Scientist: The target is the thiamine biosynthesis protein ThiS from the Bacteroidota/Chlorobiota group.

Target sequence: MNIKINGEILELNEKTNLSEFVTHRLNGKEPRGIAVALNDMIIPKSKWNETILSENDNVEIVHAVQGG

Starting antibody Fv, numbered sequentially along each chain: VH: EVQLQQSGPVLVKPGASVKISCKASGYIFTSSILHWVRQSNGKSLEWIGRIDPSNGATSYKHNFKDKASLTVDKSSSTAYMELHSLTSEDSAVYYCARGLLGYWGQGTTLTVSS VL: QAVVTQESALTTSPGETVTLTCRSSTGAITEDTNVNWVQEKPDHLFTGLIAGTSFRLPGVPARFSGSLIGDKAALTITGAQTEDEAIYFCALATPDTWVFGGGTKLTVL

Predicted structure:
């Protein structure tokens, strides 16, 4: 299935929840200072494990940028 | 820098149609949903609808389904809202806003007057 | 249809902490509810502050924070500044639409 991540098309070969997706994108680092929007809706971290990605989902990873 | 540049103010007569543009820059146009919102009498905000620029998929508030038509042109990074069958009640300032509502266009004033 | 209610006006002074609230007629606002906060300054200058109830958007000053207080969403300005005089809207996402509150006019004297 195809999803969009930060404007780029990504093909997923397996059923994937948001927790697995974020973990892979962060190379196992802790997701500190980020938010994830799924189709224009922030998904709280407590819901990532139960949130399943679907065809044409728009995922946006937003970093809280605190100046220096 | 993220910018949403809207087309200029419009004065039309009742019954007309108009097309308002919103040109995006400073980010990947297809990465965020665009919302359209209006503000009547400098007070209340009403959500009109949204469009996913990557595939053109739209969703409208029920009372705007026959009033507004949302489109995009990916090659120019521009979103459009066409408003139909205008009445004086449609006079408002119209905004495009990037997903999460973080960045807004400067607004387009629409005046419908006889 | 949800009705989103905000204080119509609040007054504070520079350096004070002020809290604006946002309530939904359809039930308690929880961490699963998406609430955004938007600032309107004079001449229709709209800027987003908070998304997803508590996430401060990039570039927003650290004095702005979003939270839950009881069954309401809250926007807190810690150490208000004169430039924070503005109208503040909350926006609640529902399955079909975004619903805005009526806005809170914050005066900083």
């Amino acid at each position: 299935m195809n999803i969009k991540i930060n404007g780029e098309i990504l093909e997923l070969n397996e059923k994937t929840n948001l927790s697995e997706f974020v973990t892979h994108r962060l190379n196992g680092k802790e997701p500190r200072g980020i938010a994830v929007a799924l189709n224009d809706m922030i998904i709280p971290k407590s819901k990532w494990n139960e949130t399943i990605l679907s065809e044409n989902d728009n995922v946006e990873i937003v970093h809280a940028v605190q100046g220096g | 820098e993220v910018q949403l540049q809207q087309s200029g103010p419009v004065l039309v007569k009742p019954g007309a149609s108009v097309k308002i543009s919103c040109k995006a820059s400073g980010y990947i146009f297809t990465s965020s949903i665009l919302h359209w919102v209006r503000q009547s009498n400098g007070k209340s905000l009403e959500w009109i609808g949204r469009i996913d620029p990557s595939n053109g998929a739209t969703s409208y508030k029920h009372n705007f389904k026959d009033k507004a038509s949302l489109t995009v042109d990916k090659s120019s990074s521009t979103a459009y809202m066409e408003l139909h069958s205008l009445t004086s009640e449609d006079s408002a300032v119209y905004y495009c806003a990037r997903g999460l509502l973080g960045y807004w266009g400067q607004g387009t004033t629409l005046t419908v007057s006889s | 249809q949800a009705v989103v209610t905000q204080e119509s006006a609040l007054t504070t002074s520079p350096g004070e902490t002020v809290t604006l609230t946002c309530r939904s007629s359809t039930g308690a606002i929880t961490e699963d509810t998406n609430v955004n906060w938007v600032q309107e300054k004079p001449d229709h200058l709209f800027t987003g502050l908070i998304a997803g109830t508590s996430f401060r958007l990039p570039g927003v000053p650290a004095r702005f924070s979003g939270s839950l207080i009881g069954d309401k969403a809250a926007l807190t300005i810690t150490g208000a500044q004169t430039e924070d005089e503005a109208i503040y809207f909350c926006a609640l996402a529902t399955p079909d639409t975004w619903v805005f509150g009526g806005g809170t006019k914050l005066t900083v004297l």

Colleague: Every structure and binding effect we discuss is a computational prediction, not a measurement.

Scientist: What does VH S31→R/VL W98→Y do to complex formation?

Colleague: It is predicted to disfavour it. VH S31, in CDR-H1, rests against target N6, while VL W98, in CDR-L3, only grazes target D40. The mutant has no reliable modelled pose, so I can't blame either change.

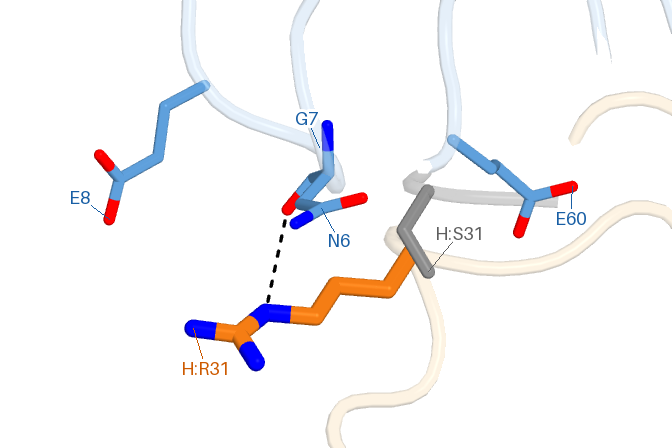
VH S31→R near target N6, G7, E8 and E60, with the old side chain gray, the new one orange and target residues blue. Dashes in these pictures mark polar contacts in a single prediction; only those that persist from model to model count as bonds in the text.

Scientist: Is VH S31→P/VL N34→G favourable for binding?

Colleague: No, it is predicted to be unfavourable. VL N34, in CDR-L1, lies against target M41 and I42 and hydrogen-bonds to the I42 backbone. Glycine has no side chain to do that, and proline constrains CDR-H1. Either could matter, but the mutant's placement is too uncertain to tell.

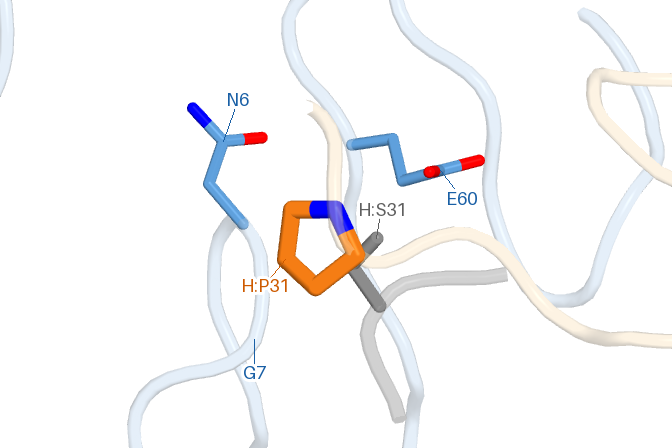
VH S31→P beside target N6, G7 and E60.

Scientist: Does VH L100→F/VL D32→L bind more poorly than the running best?

Colleague: No, predicted binding is comparable. In CDR-H3, VH L100 touches target I42, and phenylalanine also reaches A37, E60 and V62. In CDR-L1, leucine trades VL D32's salt bridge with target K47 for packing on P44 and K47. VH R50 gains a salt bridge to target D40, while VH R98 loses its own to E60. Gains and losses may cancel, and we keep the starting design.

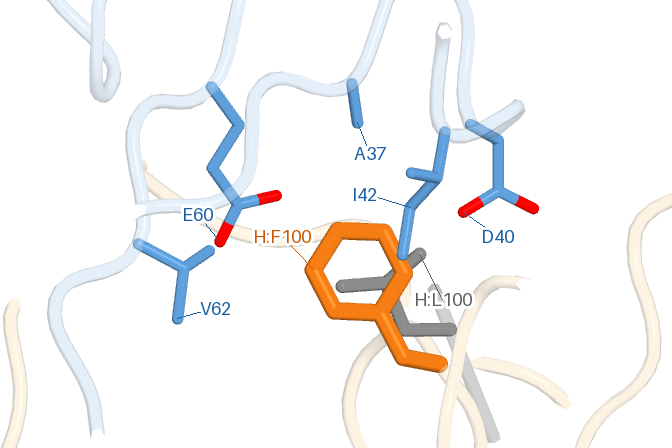
VH L100→F with target A37, D40, I42, E60 and V62.

Scientist: Briefly, VH T30→N/VH S32→P/VL N34→L/VL A51→V and binding?

Colleague: The prediction is that it suffers. In CDR-H1, VH T30's backbone hydrogen-bonds to target K4, and VH S32 bonds to E60. Proline lacks serine's hydroxyl, leucine lacks VL N34's amide, and valine enlarges a framework position skimming target I42. With no dependable pose, these remain suspects only.

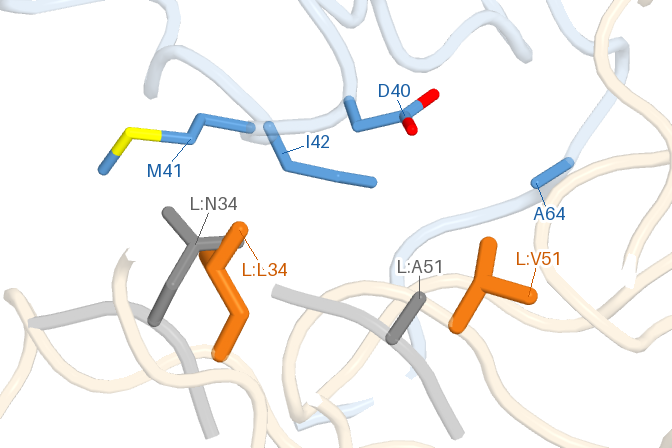
VL N34→L and VL A51→V near target D40, M41, I42 and A64.

Scientist: What is the prediction for VL D32→E?

Colleague: Complex formation should be essentially unaffected. The longer glutamate keeps the salt bridge with target K47 and also lies against it, and VH L100 picks up target A37. Either acid seems to suit this lysine, so aspartate stays.

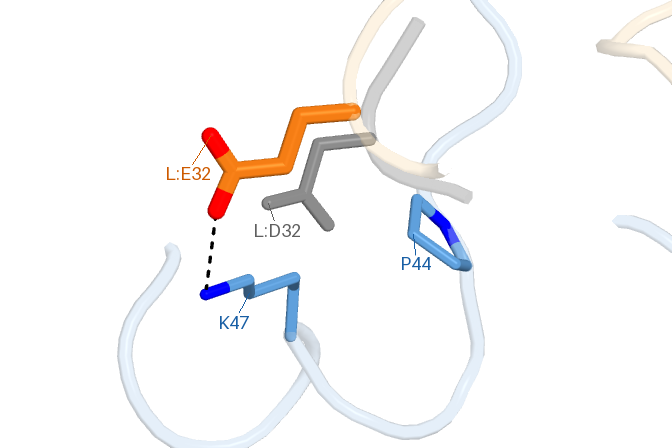
VL D32→E with target P44 and K47.

Scientist: Would you call VH S54→D favourable?

Colleague: No, it is computed to be unfavourable. This CDR-H2 serine touches and hydrogen-bonds to target K4. An acid beside a lysine sounds attractive, but VH D52 already pairs with K4, and another carboxylate might crowd or repel it. That is inference, as no trustworthy pose emerges.

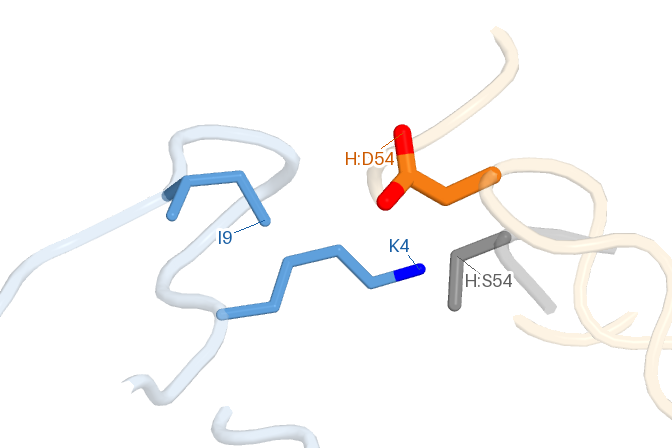
VH S54→D near target K4 and I9.

Scientist: Is VH S31→R/VL E31→G/VL N34→Q/VL A51→P a poorer binder than the running best?

Colleague: Yes, it is predicted to be. Glycine removes the side chain of VL E31, which hydrogen-bonds to target S46. Glutamine lengthens VL N34, arginine adds bulk near target N6, and proline enters the framework. The complex is too poorly defined to separate their effects.

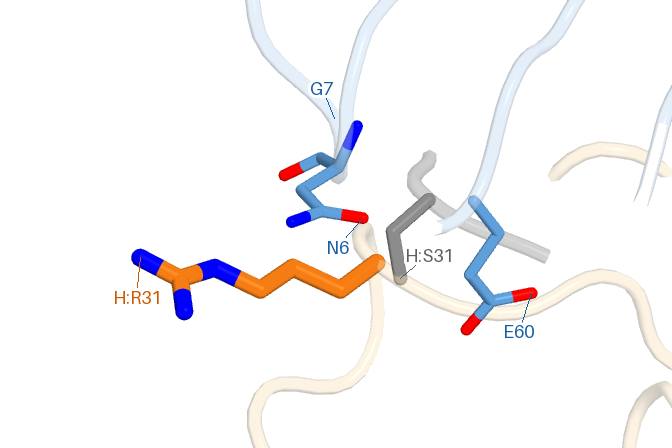
VH S31→R with target N6, G7 and E60.

Scientist: In short, VH L100→I/VL N34→Q?

Colleague: It impairs predicted binding. Both original residues touch target I42. Isoleucine branches closer to the backbone, and glutamine may push the amide beyond its hydrogen-bonding position. Both changes look conservative, yet no convincing pose results.

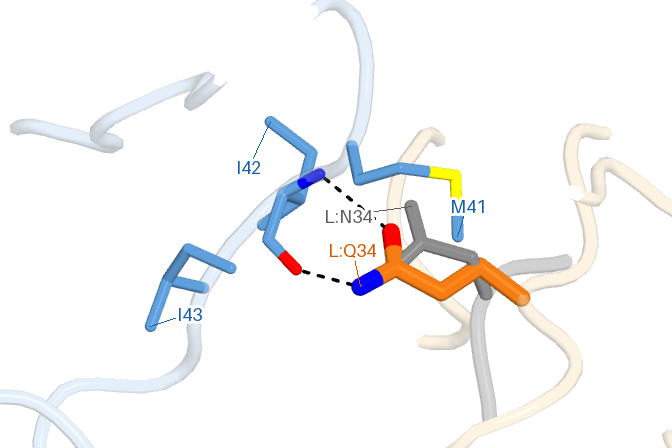
VL N34→Q alongside target M41, I42 and I43.

Scientist: How does VH S54→G/VH G99→Q affect complex formation?

Colleague: It is predicted to favour it greatly, and this becomes the running best. VH G99, in CDR-H3, hardly meets target D40, whereas glutamine hydrogen-bonds to E60 and packs against E60 and V62. Glycine at VH 54 gives up the hydrogen bond to target K4. Elsewhere, VH I33 gains target N58, VH L100 gains D40 and VL S54 bonds to Q66, while VL F55 and P58 leave V62. Glutamine plausibly fills a gap with a partner for the acid, but neither change is tested alone.

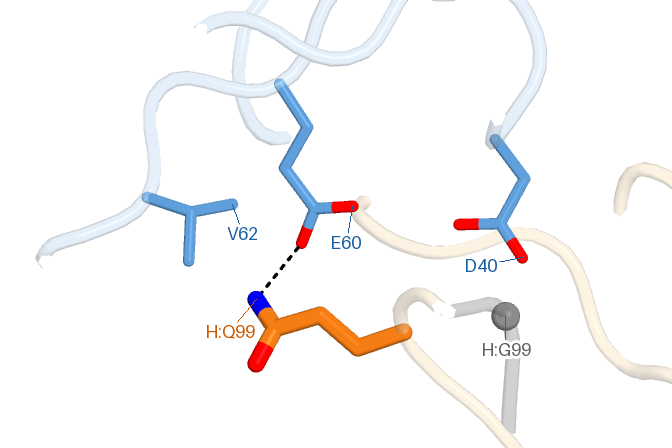
VH G99→Q with target D40, E60 and V62.

Scientist: Could you say whether VH I28→Q/VH T30→W/VL S54→H/VL F55→V is favourable?

Colleague: It is unfavourable in the prediction. In CDR-L2, VL F55 covers target A35, I42, A64 and Q66, but valine reaches only A35 and Q66. Histidine loses VL S54's hydrogen bond to Q66. Tryptophan at VH 30 swaps a hydrogen bond to target G7 for packing, and VH 28 loses its faint contact. The VH R98 salt bridge to target E60 also goes. Thinner hydrophobic cover may contribute, among these other losses.

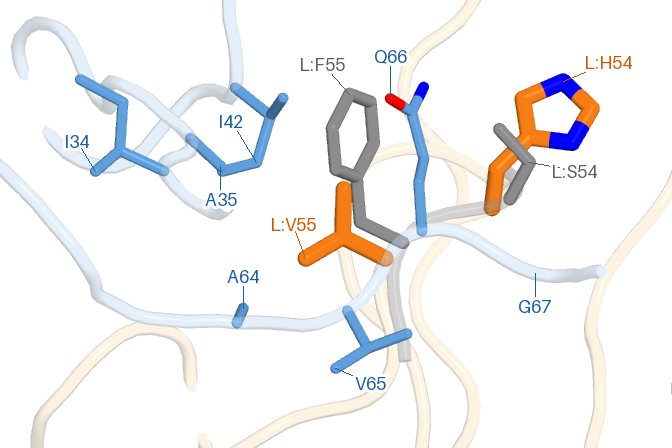
VL F55→V and VL S54→H near target I34, A35, I42, A64, V65, Q66 and G67.

Scientist: Does VL W98→T bind more poorly than the running best?

Colleague: No, it is predicted to bind more strongly, and becomes the running best. Tryptophan only brushes target D40, and threonine makes no lasting contact. VH L100 gains target A37, and VL F55 and P58 return to V62, although VH Q99 leaves V62 and VL S54 loses its bonds to Q66 and G67. Removing the bulky ring may let the neighbouring loops settle better.

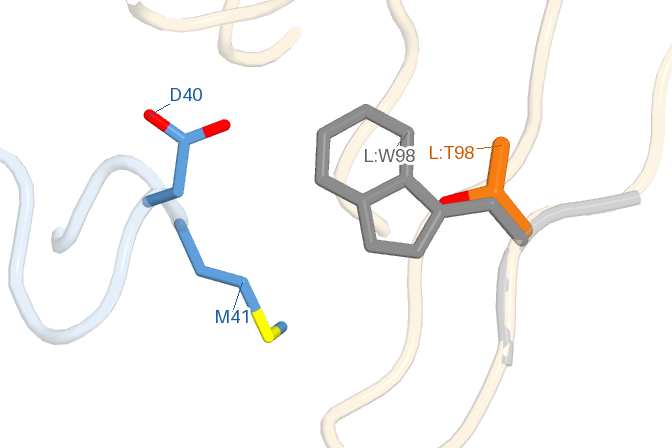
VL W98→T near target D40 and M41.

Scientist: Briefly, VH S32→R/VH R50→I and binding?

Colleague: Predicted binding is heavily impaired. Arginine turns VH S32's hydrogen bond with target E60 into a salt bridge, but VH R98 loses its own bridge to that acid. Isoleucine removes the hydrogen bond from VH R50, in CDR-H2, to the target N39 backbone. VH T30 also loses its bond to target G7, and VH S31 its packing on N6. The new arginine may simply displace an existing partner while disturbing its loop, though R50's loss could matter as much.

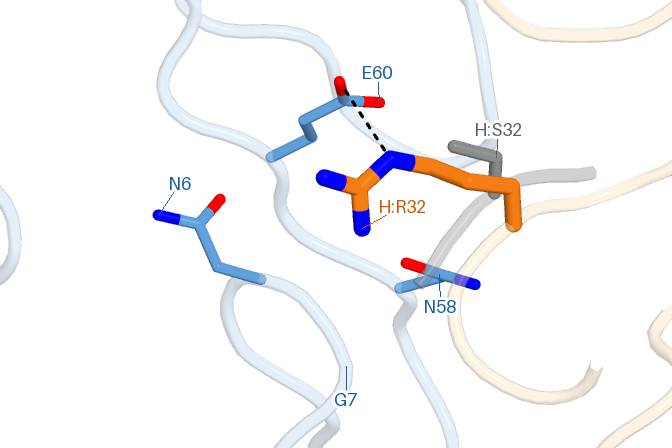
VH S32→R with target N6, G7, N58 and E60.

Scientist: What do you predict for VH T30→S/VH D52→Y/VH L100→W/VL P95→Y?

Colleague: Complex formation is predicted to be strongly disfavoured. Tyrosine cannot keep VH D52's salt bridge to target K4. Large rings also replace VH L100, fitted against target A37, D40 and I42, and VL P95, against M41. Serine is a milder swap near target G7. Lost charge and crowding are plausible causes, but there is no reliable pose to check.

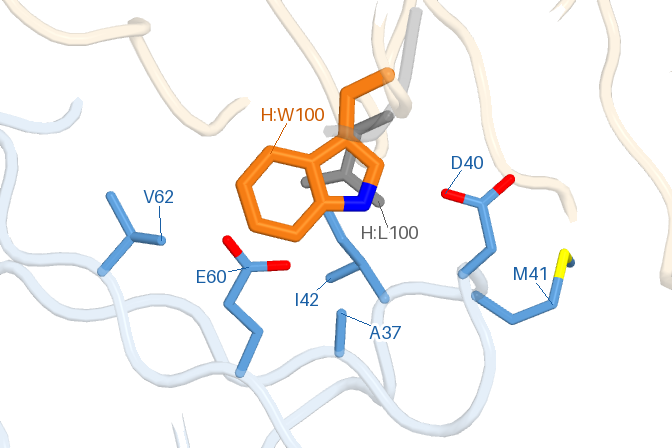
VH L100→W among target A37, D40, M41, I42, E60 and V62.

Scientist: Is VH S32→P/VH P53→T/VH Q99→F/VL N34→D favourable?

Colleague: No, it is expected to be very unfavourable. VH S32 and Q99 lose the groups that hydrogen-bond to target E60, and VL N34's amide becomes a charge beside target M41 and I42. VH P53 has no stable contact but may shape CDR-H2. The mutant's pose is unresolved, so no single cause stands out.

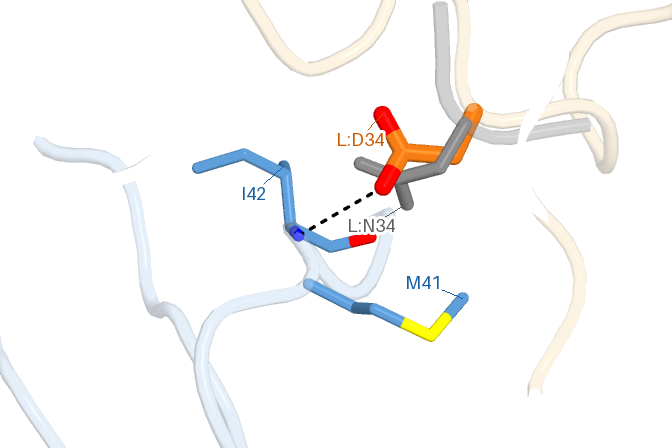
VL N34→D beside target M41 and I42.

Scientist: Is VL S54→D/VL T97→D a weaker binder than the running best?

Colleague: No, modelled binding is similar. These CDR-L2 and CDR-L3 positions have no steady target contact before or after, which may be why they tolerate acids. The running best stays.

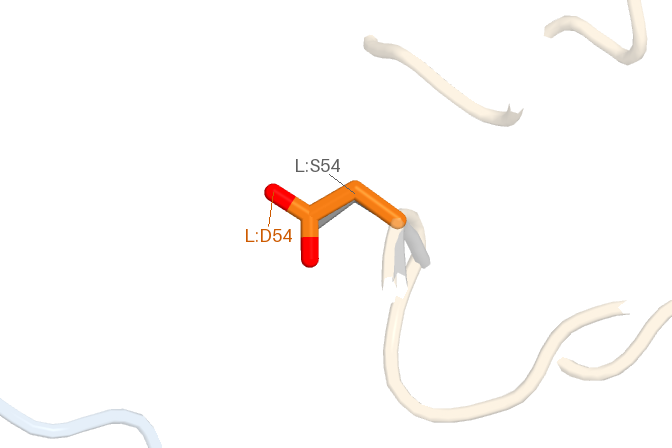
VL S54→D, with no target residue close enough to draw.

Scientist: And VL T33→D, in brief?

Colleague: No real effect is predicted. Neither residue engages the target from this CDR-L1 position. VH Q99 regains target V62 and VH S31 loses a backbone hydrogen bond to N58. The change is not kept.

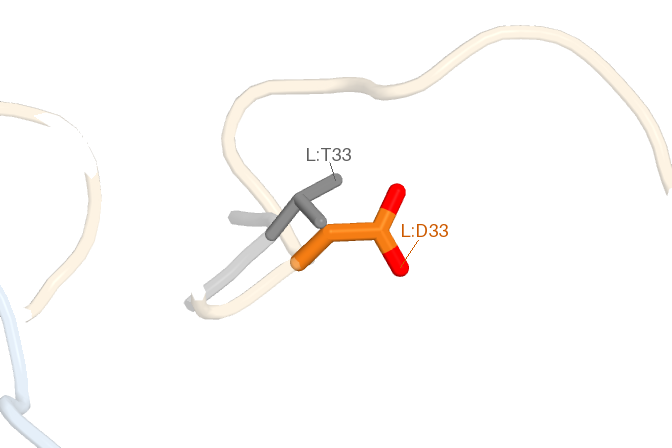
VL T33→D, with no target residue near enough to show.

Scientist: How does VH N55→Y/VL T53→I/VL S54→D/VL T97→D affect complex formation?

Colleague: It is predicted to favour it, and all these changes are kept. VH N55, in CDR-H2, scarcely reaches target N56, while tyrosine packs against it. The changed VL residues make no steady contact. VL A51 and F55 gain target I42, while VH T30 loses its bond to K4 and VL P95 leaves M41. The aspartates were neutral by themselves, which points to tyrosine, isoleucine or the combination. Only tyrosine adds a direct contact.

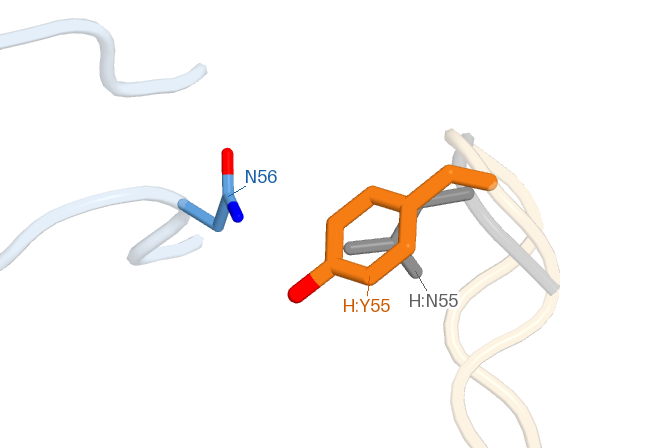
VH N55→Y with target N56.

Scientist: Which design is best overall?

Colleague: That last mutant, predicted to bind far better than the start, with a confidently modelled interface. It carries VH S54→G/N55→Y/G99→Q and VL T53→I/S54→D/T97→D/W98→T.

Its sequence: VH: EVQLQQSGPVLVKPGASVKISCKASGYIFTSSILHWVRQSNGKSLEWIGRIDPGYGATSYKHNFKDKASLTVDKSSSTAYMELHSLTSEDSAVYYCARQLLGYWGQGTTLTVSS VL: QAVVTQESALTTSPGETVTLTCRSSTGAITEDTNVNWVQEKPDHLFTGLIAGIDFRLPGVPARFSGSLIGDKAALTITGAQTEDEAIYFCALATPDDTVFGGGTKLTVL

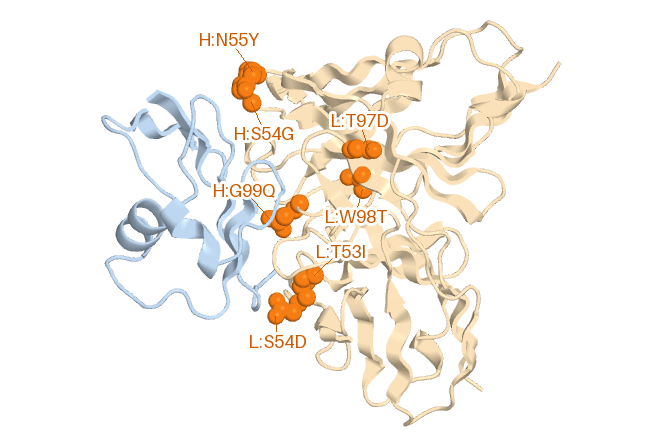
The whole final complex, with the target pale blue, the binder pale orange and side chains that differ from the start as orange spheres.

Scientist: So what does this target want from a binder?

Colleague: The predictions favour polar partners around a hydrophobic patch. Target E60 takes a hydroxyl at VH 32, arginine at VH 98 and glutamine at VH 99. Target D40 and N39 accept hydrogen bonds from VH H35 and R50, and the I42 backbone pairs with VL N34. Target K4 and K47 pair with acids at VH 52 and VL 32, though the latter seems negotiable. VH L100 and VL F55 cover the patch around target A35, A37, I42, V62 and A64, and VH Y55 adds packing on N56.

They also favour a small residue at VL 98 and argue against aspartate at VH 54. Be wary of replacing VL N34, putting proline or arginine at VH 31 or 32, or shrinking VL F55. Those mutants all fare worse in the predictions, though always with other changes present.